The target was a DUF4287 domain-containing protein from Kibdelosporangium.

Target sequence: MNKQVKRTSVDAVRTATGRDWDEWNAELDAWGATGHSHKEIVAWLMDERGVGSWWAQSITVAYEQARGLRSPGSGRDGLFTISVSKTVDVPVDELFKAFMQTAGEALRERTSQPGRSARFDWEDGRTRVNVGFDAKGPGKSVVAVAHERLESPEEAERMKAMWRERLATLKAHIAP

Starting minibinder sequence: DDDDDDEFLGSRAMQRFMLDLMRYELGLGSVSDDDLREMYAELKPSLRRKIKRGMDVEDAAYEVVERLRREFLQ

This is the structural model for those sequences.
């Protein structure tokens, strides 16, 4: 099966590793890779076949995709989690307070640990939001939002875009 | 400021973000968190270089992950 994008990719992997994607997939099959973890496959490529680490990761992911080792819908239970982060030039306690003050009615708090994390039900509770906070220094911090149990790629992309905009707005309001 | 990037990339929030990002963008829903942590460790040098050049942290993360994704498109 020949495709323009696949042909270009085949040239790159062959140049870097001596084999194309189909050849790597066949070697991994012969070794029994479907019975091994991602880490074990990467290690085998590096240790037993001399593949550099970047290409070993790439070949492993491609193999997993080709052999159906990927979960349908990008999650264990077929549901999606998206993650968005934003670094803000304020201390972590200030970022946490500002997030919580602007959380709104769509985020119904289940638990929180000041300056560290918060867990919410989103709207009717079908989906969940987990938020982490870390200091990157005394005047710089990060917030990371994971929105879980999304049911489709379309919903996942919408929520990713919404959270990116929401965190950018938060940063603009509190950053000096 | 450059040495703070290594500590930051090891932070809990950053690790969780990267694991979730890789799982979603690469379709690795069945890959364990431990395996994804090993994958993140292999990607950190590229991420660190982009941040040192002044790229926004989230943009750098997407660029590194998207490079892997492009290699697997048909």
């Amino acid at each position: 099966m020949n495709k323009q994008v696949k042909r270009t990719s085949v040239d790159a992997v062959r140049t870097a590793t001596g084999r194309d994607w189909d050849e790597w997939n066949a070697e991994l099959d012969a070794w029994g890779a479907t019975g091994h973890s991602h880490k074990e496959i990467v290690a085998w490529l590096m240790d037993e076949r001399g593949v550099g680490s970047w290409w070993a990761q790439s070949i492993t992911v491609a193999y997993e995709q080709a052999r159906g080792l990927r979960s349908p819908g990008s999650g264990r239970d077929g549901l999606f989690t998206i993650s968005v982060s934003k670094t803000v030039d304020v201390p972590v306690d200030e970022l946490f307070k500002a997030f919580m003050q602007t959380a709104g009615e769509a985020l119904r708090e289940r638990t929180s640990q000041p300056g560290r994390s918060a867990r919410f039900d989103w709207e009717d509770g079908r989906t969940r939001v987990n938020v982490g906070f870390d200091a990157k220094g005394p005047g710089k911090s990060v917030v990371a939002v994971a929105h879980e149990r999304l049911e489709s790629p379309e919903e996942a992309e919408r929520m990713k875009a919404m959270w990116r905009e929401r965190l950018a707005t938060l940063k603009a309001h509190i950053a000096p | 400021d450059d040495d703070d990037d290594d500590e930051f990339l090891g932070s809990r929030a950053m690790q969780r973000f990267m694991l979730d990002l890789m799982r979603y963008e690469l379709g690795l829903g069945s890959v364990s968190d431990d395996d994804l942590r090993e994958m993140y460790a292999e990607l950190k040098p590229s991420l660190r270089r982009k941040i040192k050049r002044g790229m926004d942290v989230e943009d750098a993360a997407y660029e590194v992950v998207e490079r892997l994704r492009r290699e697997f498109l048909q």

No measurements entered this work; every structure and every effect on binding was predicted.

## Mutant 1: G29S and R67Y

G29S with R67Y left predicted binding essentially unchanged. In a binder loop, Gly29 had only grazed the target, whereas serine hydrogen-bonded to the backbone of target Ser74. In helix 4, tyrosine lost the packing of Arg67 against target Trp54. These effects may have cancelled, and the starting design remained the template, the best design so far.

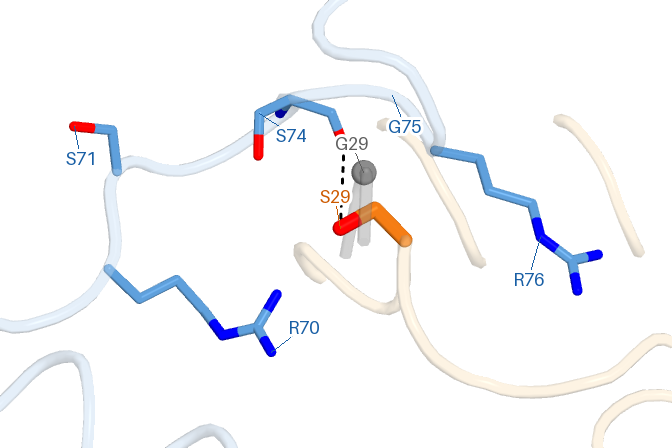
G29S near target Ser74 and Gly75, with the old side chain gray, the new one orange and target residues blue. Only one of the repeated predictions is pictured each time, with dashes for its possible hydrogen bonds; the text counts only contacts that most of the models share.

## Mutant 2: S30Y

S30Y gave a predicted loss and was discarded. Loop residue Ser30 had hydrogen-bonded to the backbone of target Leu69. Tyrosine instead packed against target His38, Arg70, Gly75 and Arg76, but the broader contact apparently did not compensate in this template.

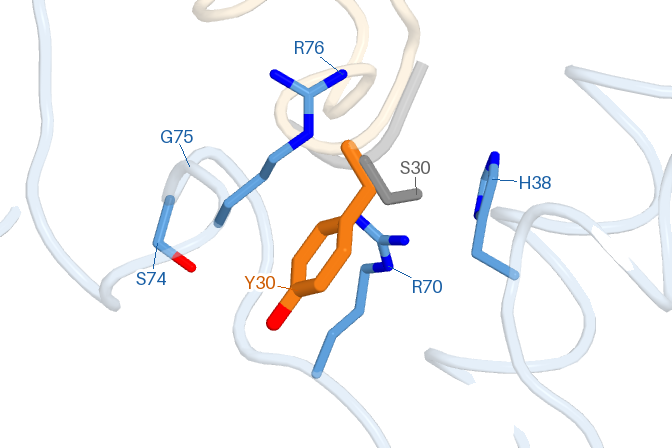
S30Y near target His38, Arg70 and Arg76, with the old binder superimposed on the new pose.

## Mutant 3: G29L and E71L

With G29L and E71L, predicted affinity was lower, and neither edit was kept. Leu29 rested on target Ser74 and Gly75. In helix 4, Glu71 had packed against target Trp55 and hydrogen-bonded to Ser9 and Ser58, while leucine merely lay against Ser9. Losing those polar contacts was a plausible cost, though the edits were not separated.

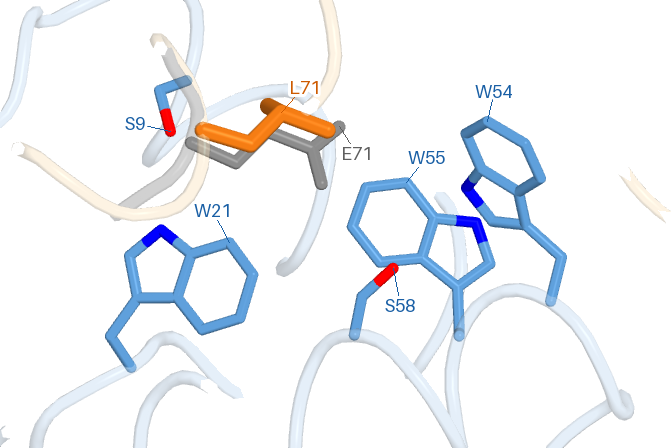
E71L among target Ser9, Trp55 and Ser58.

## Mutant 4: R12P

R12P improved predicted binding and entered the template. At the start of helix 2, Arg12 had made a backbone hydrogen bond to target Asp134, which proline scarcely touched. Elsewhere, binder Met14 reached target Val142, and binder Glu58 engaged Lys86 and Thr87. Proline often suits the first turn of a helix, so it may have helped by steadying the backbone.

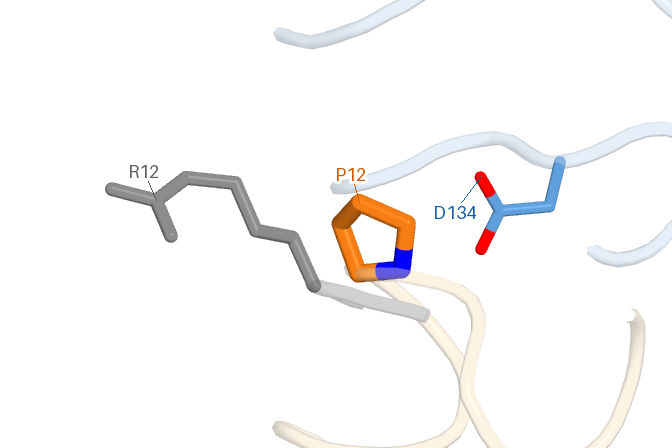
R12P beside target Asp134.

## Mutant 5: V57L

V57L scored below the template and was dropped. Both valine and leucine made only marginal target contact from this position in helix 4. However, binder Met14 no longer packed against target Val142, nor binder Glu58 against Ser85 and Lys86, suggesting that the longer side chain disturbed its surroundings.

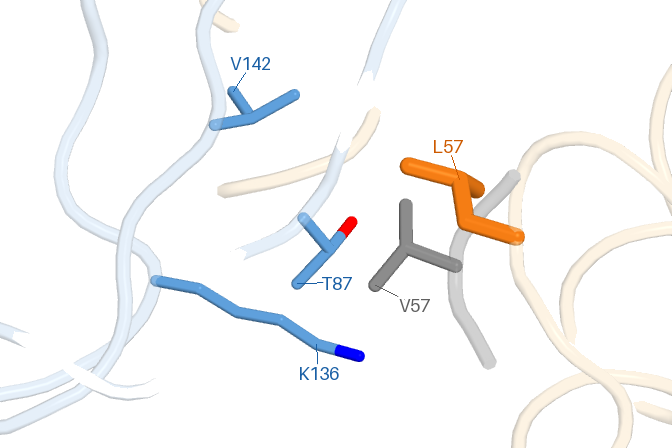
V57L near target Thr87, Lys136 and Val142.

## Mutant 6: S30Y

On the template carrying Pro12, S30Y reduced predicted binding and was again rejected. Tyrosine traded the serine's hydrogen bond to target Arg70 for packing against His38, Glu64 and Arg70. Binder Glu58 gained a salt bridge to target Arg164 but lost its hydrogen bonds to Thr87, so the cost may have extended beyond the loop.

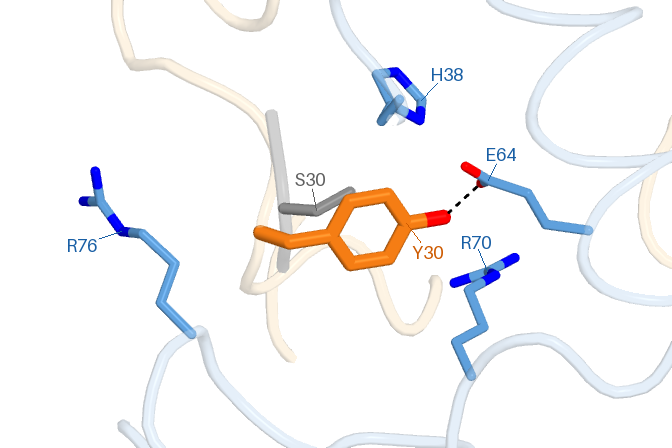
S30Y near target His38, Glu64 and Arg70.

## Mutant 7: V31Y

Predicted affinity was about the same with V31Y, which was not retained. Loop residue Val31 had packed against target His38; tyrosine lay against Val61 and Arg70 and hydrogen-bonded to Glu64. Binder Leu28 lost Val61 and binder Gly27 lost Arg70, so the ring seemed to replace existing contacts more than add to them.

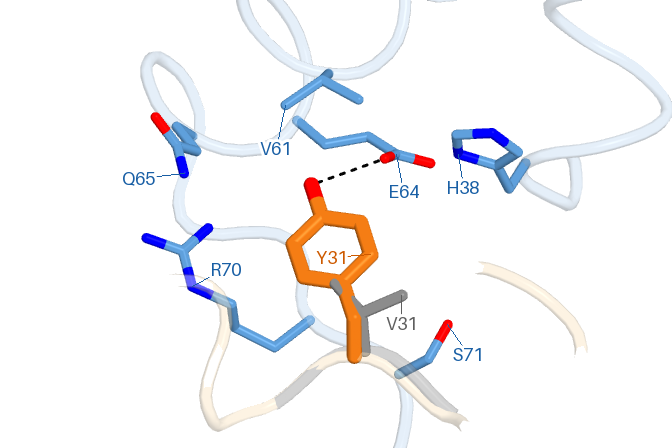
V31Y near target Val61, Glu64 and Arg70, with the old binder superimposed on the new pose.

## Mutant 8: D20H and G29N

D20H and G29N together produced a predicted loss, leaving the template as it was. In helix 2, histidine covered target Thr81 and Ser83 as aspartate had. Asn29 added a hydrogen bond to the backbone of target Ser74, but binder Gly27 lost its bond to Arg70. Removing a flexible glycine may have strained the loop, although either edit could have been responsible.

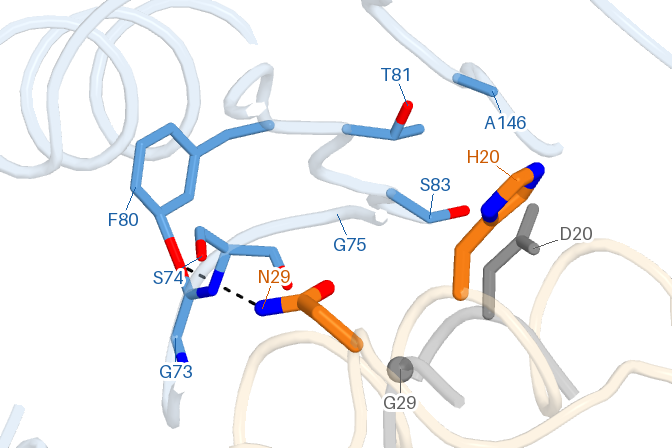
D20H and G29N with target Thr81, Ser83, Ser74 and Gly75.

## Mutant 9: E58N

E58N brought a predicted gain and was carried forward. From helix 4, glutamate had reached along a target strand to hydrogen-bond with Lys86 and Thr87. Asparagine bonded instead to the backbone of Ser85, and binder Tyr62 gained packing against target Lys160. A short, neutral amide, able to donate and accept hydrogen bonds, probably suited the exposed strand backbone.

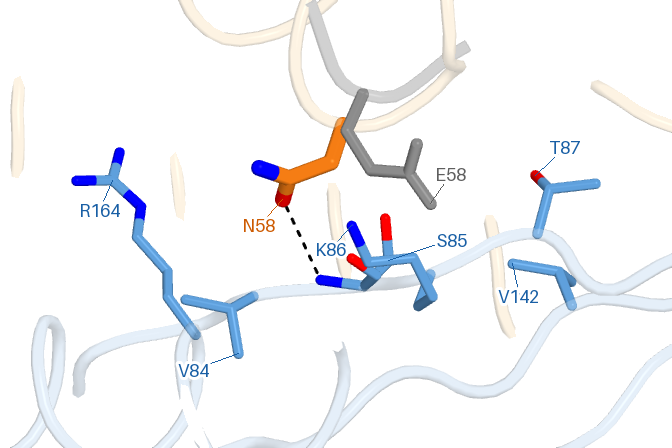
E58N beside target Ser85, Lys86 and Thr87.

## Mutant 10: Q74H

Q74H made no appreciable difference to predicted binding and was set aside. The binder's terminal glutamine had only brushed target Ser9, and histidine found no stable partner, consistent with a peripheral position.

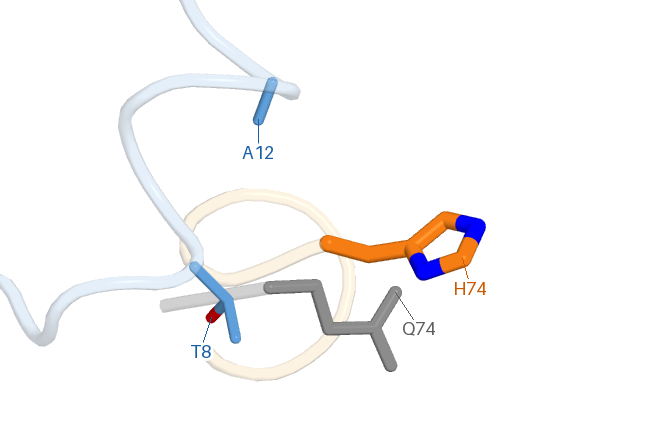
Q74H near target Thr8 and Ala12, with the old binder superimposed on the new pose.

## Mutant 11: F17L and V57S

F17L with V57S scored far below the template and was discarded. In helix 2, Phe17 had lain across target Ser83, Val84, Ser85 and Ala144, whereas binder Val57 had made little target contact. The mutant could not be placed reliably on the target, so its contacts were unknown. Loss of the flat aromatic ring was a likely cause, but serine might also have destabilized helix 4.

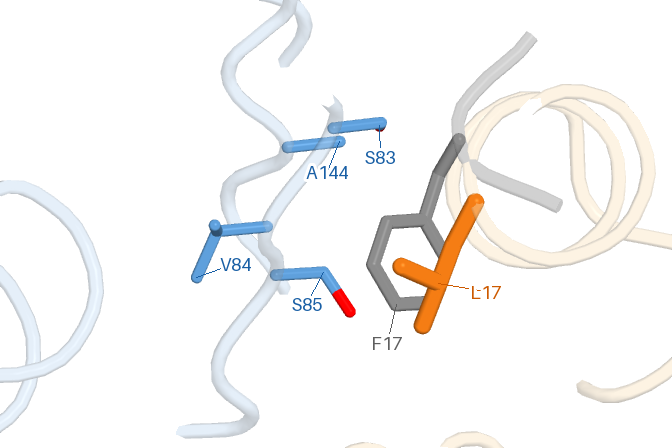
F17L with target Ser83, Val84, Ser85 and Ala144.

## Mutant 12: L28F and S30Y

Predicted affinity was higher with L28F and S30Y, and both joined the template. Leu28 had lacked a persistent contact, while phenylalanine packed against target Trp54, Gln57 and Val61. Tyr30 covered target His38, Arg70, Gly75 and Arg76, where serine had only skimmed Arg70.

Since S30Y alone had twice lowered predicted affinity, Phe28 may have supplied the gain or anchored the loop for tyrosine. The template had also changed, however, and Ser30 no longer had a hydrogen bond to lose.

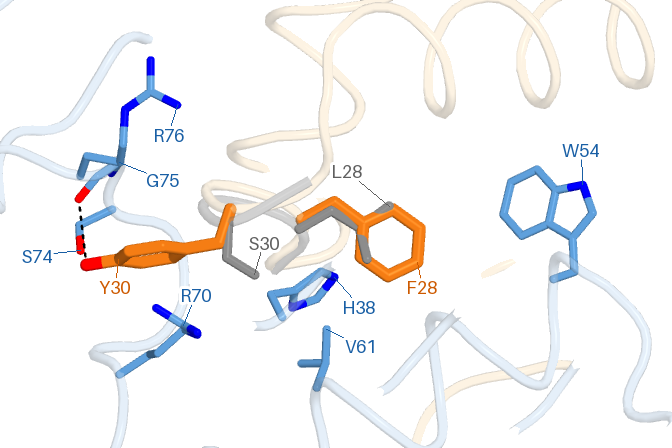
L28F and S30Y near target Trp54, Val61, His38 and Arg70, with the old binder superimposed on the new pose.

## Mutant 13: D20V and E42D

The pair D20V and E42D scored level with the template and was not adopted. Valine extended the contact at position 20 from target Thr81 to Ile82 and Ser83, although binder Phe17 lost a backbone hydrogen bond to Ser83. In helix 3, the shorter Asp42 preserved the glutamate's hydrogen bond to target Trp54.

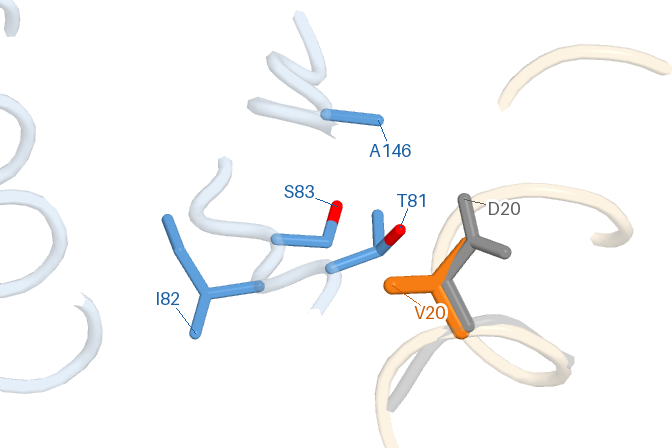
D20V against target Thr81, Ile82 and Ser83.

## Mutant 14: M14V and F72L

M14V and F72L improved predicted binding, and both were kept. In helix 2, Met14 had hardly touched target Asp134, whereas Val14 made a backbone hydrogen bond to it. In helix 4, Leu72 reproduced the phenylalanine's packing against target Trp54 and Trp55 and its backbone bond to Ser58. Binder Met22 also reached Trp54, as binder Leu26 left it. Smaller side chains may have allowed a closer fit, but neither edit was tested alone.

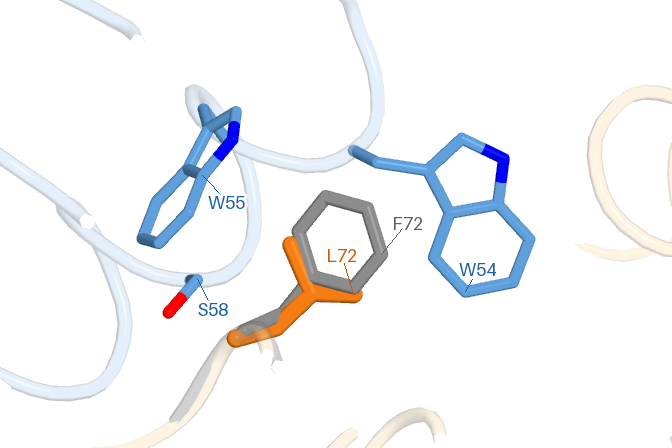
F72L beside target Trp54, Trp55 and Ser58.

## Mutant 15: F28S and D35N

Predicted binding was reduced by F28S with D35N, so the template stood. Ser28 touched target Arg70 and abandoned the phenylalanine's patch of Trp54, Gln57 and Val61, while binder Tyr30 lost target His38. In helix 3, Asn35 lacked the aspartate's hydrogen bond to target Gln57. The result fitted an anchoring role for Phe28, without isolating it.

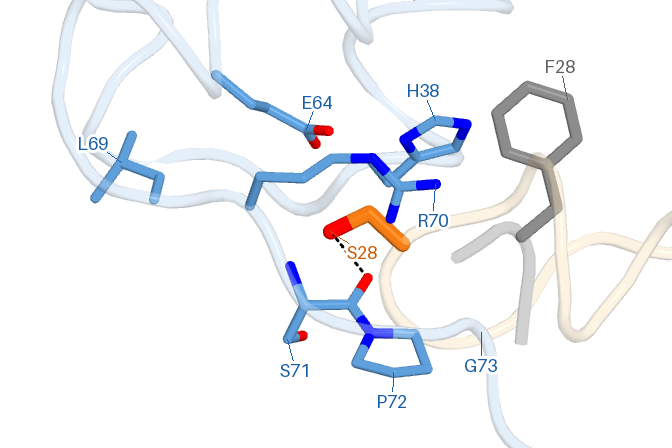
F28S near target Glu64 and Arg70, with the old binder superimposed on the new pose.

## Mutant 16: D20Y and L68F

Combining D20Y and L68F led to a predicted loss, and both were dropped. Tyr20 reached beyond target Thr81 to Ser83 and Ala146 and hydrogen-bonded to Glu148. However, binder Tyr24, one helical turn away, lost target Phe80, Ile82 and Ala156, suggesting crowding. In helix 4, Phe68 packed against target Trp54 as leucine had.

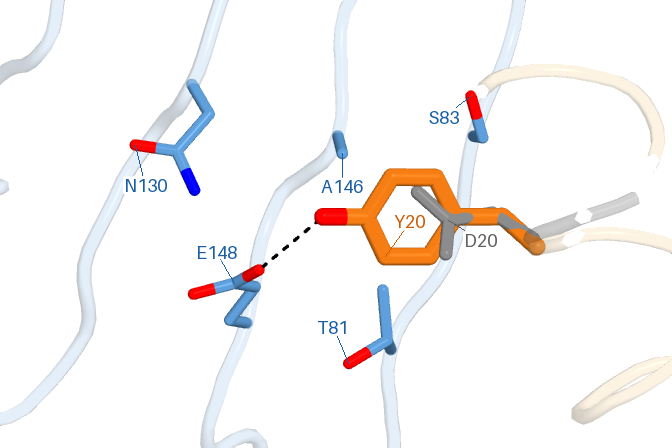
D20Y near target Thr81, Ser83, Ala146 and Glu148.

## Mutant 17: F8Y

F8Y left predicted affinity about unchanged and was not kept. Either ring packed from helix 1 against target Lys136 and Val142, and the added hydroxyl formed no hydrogen bond with the target.

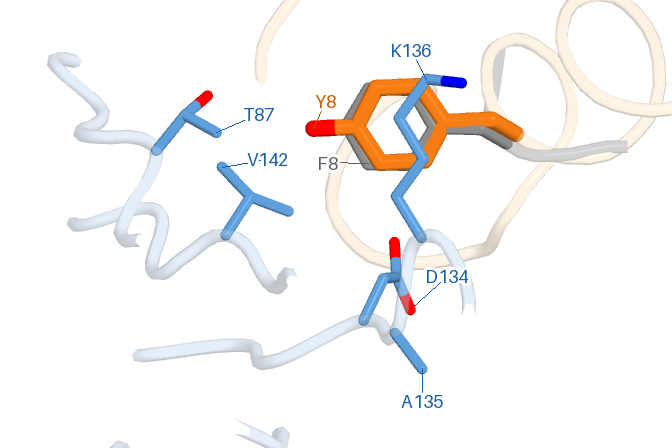
F8Y against target Lys136 and Val142.

## The final design and the target's preferences

Mutant 14 was the best design overall, carrying R12P, M14V, L28F, S30Y, E58N and F72L. It scored far above the starting design in predicted binding, with a confidently modelled interface.

Final sequence: DDDDDDEFLGSPAVQRFMLDLMRYELGFGYVSDDDLREMYAELKPSLRRKIKRGMDVNDAAYEVVERLRRELLQ

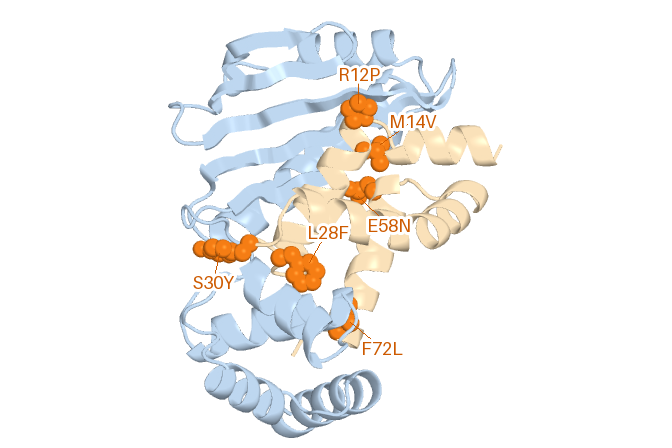
The final complex, with the target pale blue, the binder pale orange and side chains that differ from the start as orange spheres.

Along the target's strands, the predictions favored aromatic binder residues: Phe17 over Ser83 to Ser85, Tyr24 against Phe80 and Ile82, and either phenylalanine or tyrosine at position 8. They also favored proline at binder position 12, beside the backbone bonds from Ala13 and Val14 to target Asp134, and asparagine at position 58, facing target Ser85. Binder Asp5 and Glu25 supplied salt bridges to target Lys136 and Lys160.

On the helical surface, the preferred design surrounded target Trp54 with hydrophobic side chains from binder Met22, Phe28, Met39, Leu43, Leu68 and Leu72. Binder Glu42 and Asp35 added hydrogen bonds to target Trp54 and Gln57. Tyr30 was favored only alongside Phe28.

The predictions argued against leucine at binder position 57. More tentatively, because the edits came in pairs, they disfavored shrinking Phe17 or Phe28, placing a ring at position 20, replacing Gly29 with leucine or asparagine, and making Glu71 hydrophobic. Extra contacts generally brought no predicted gain when they came at the expense of a neighbor's.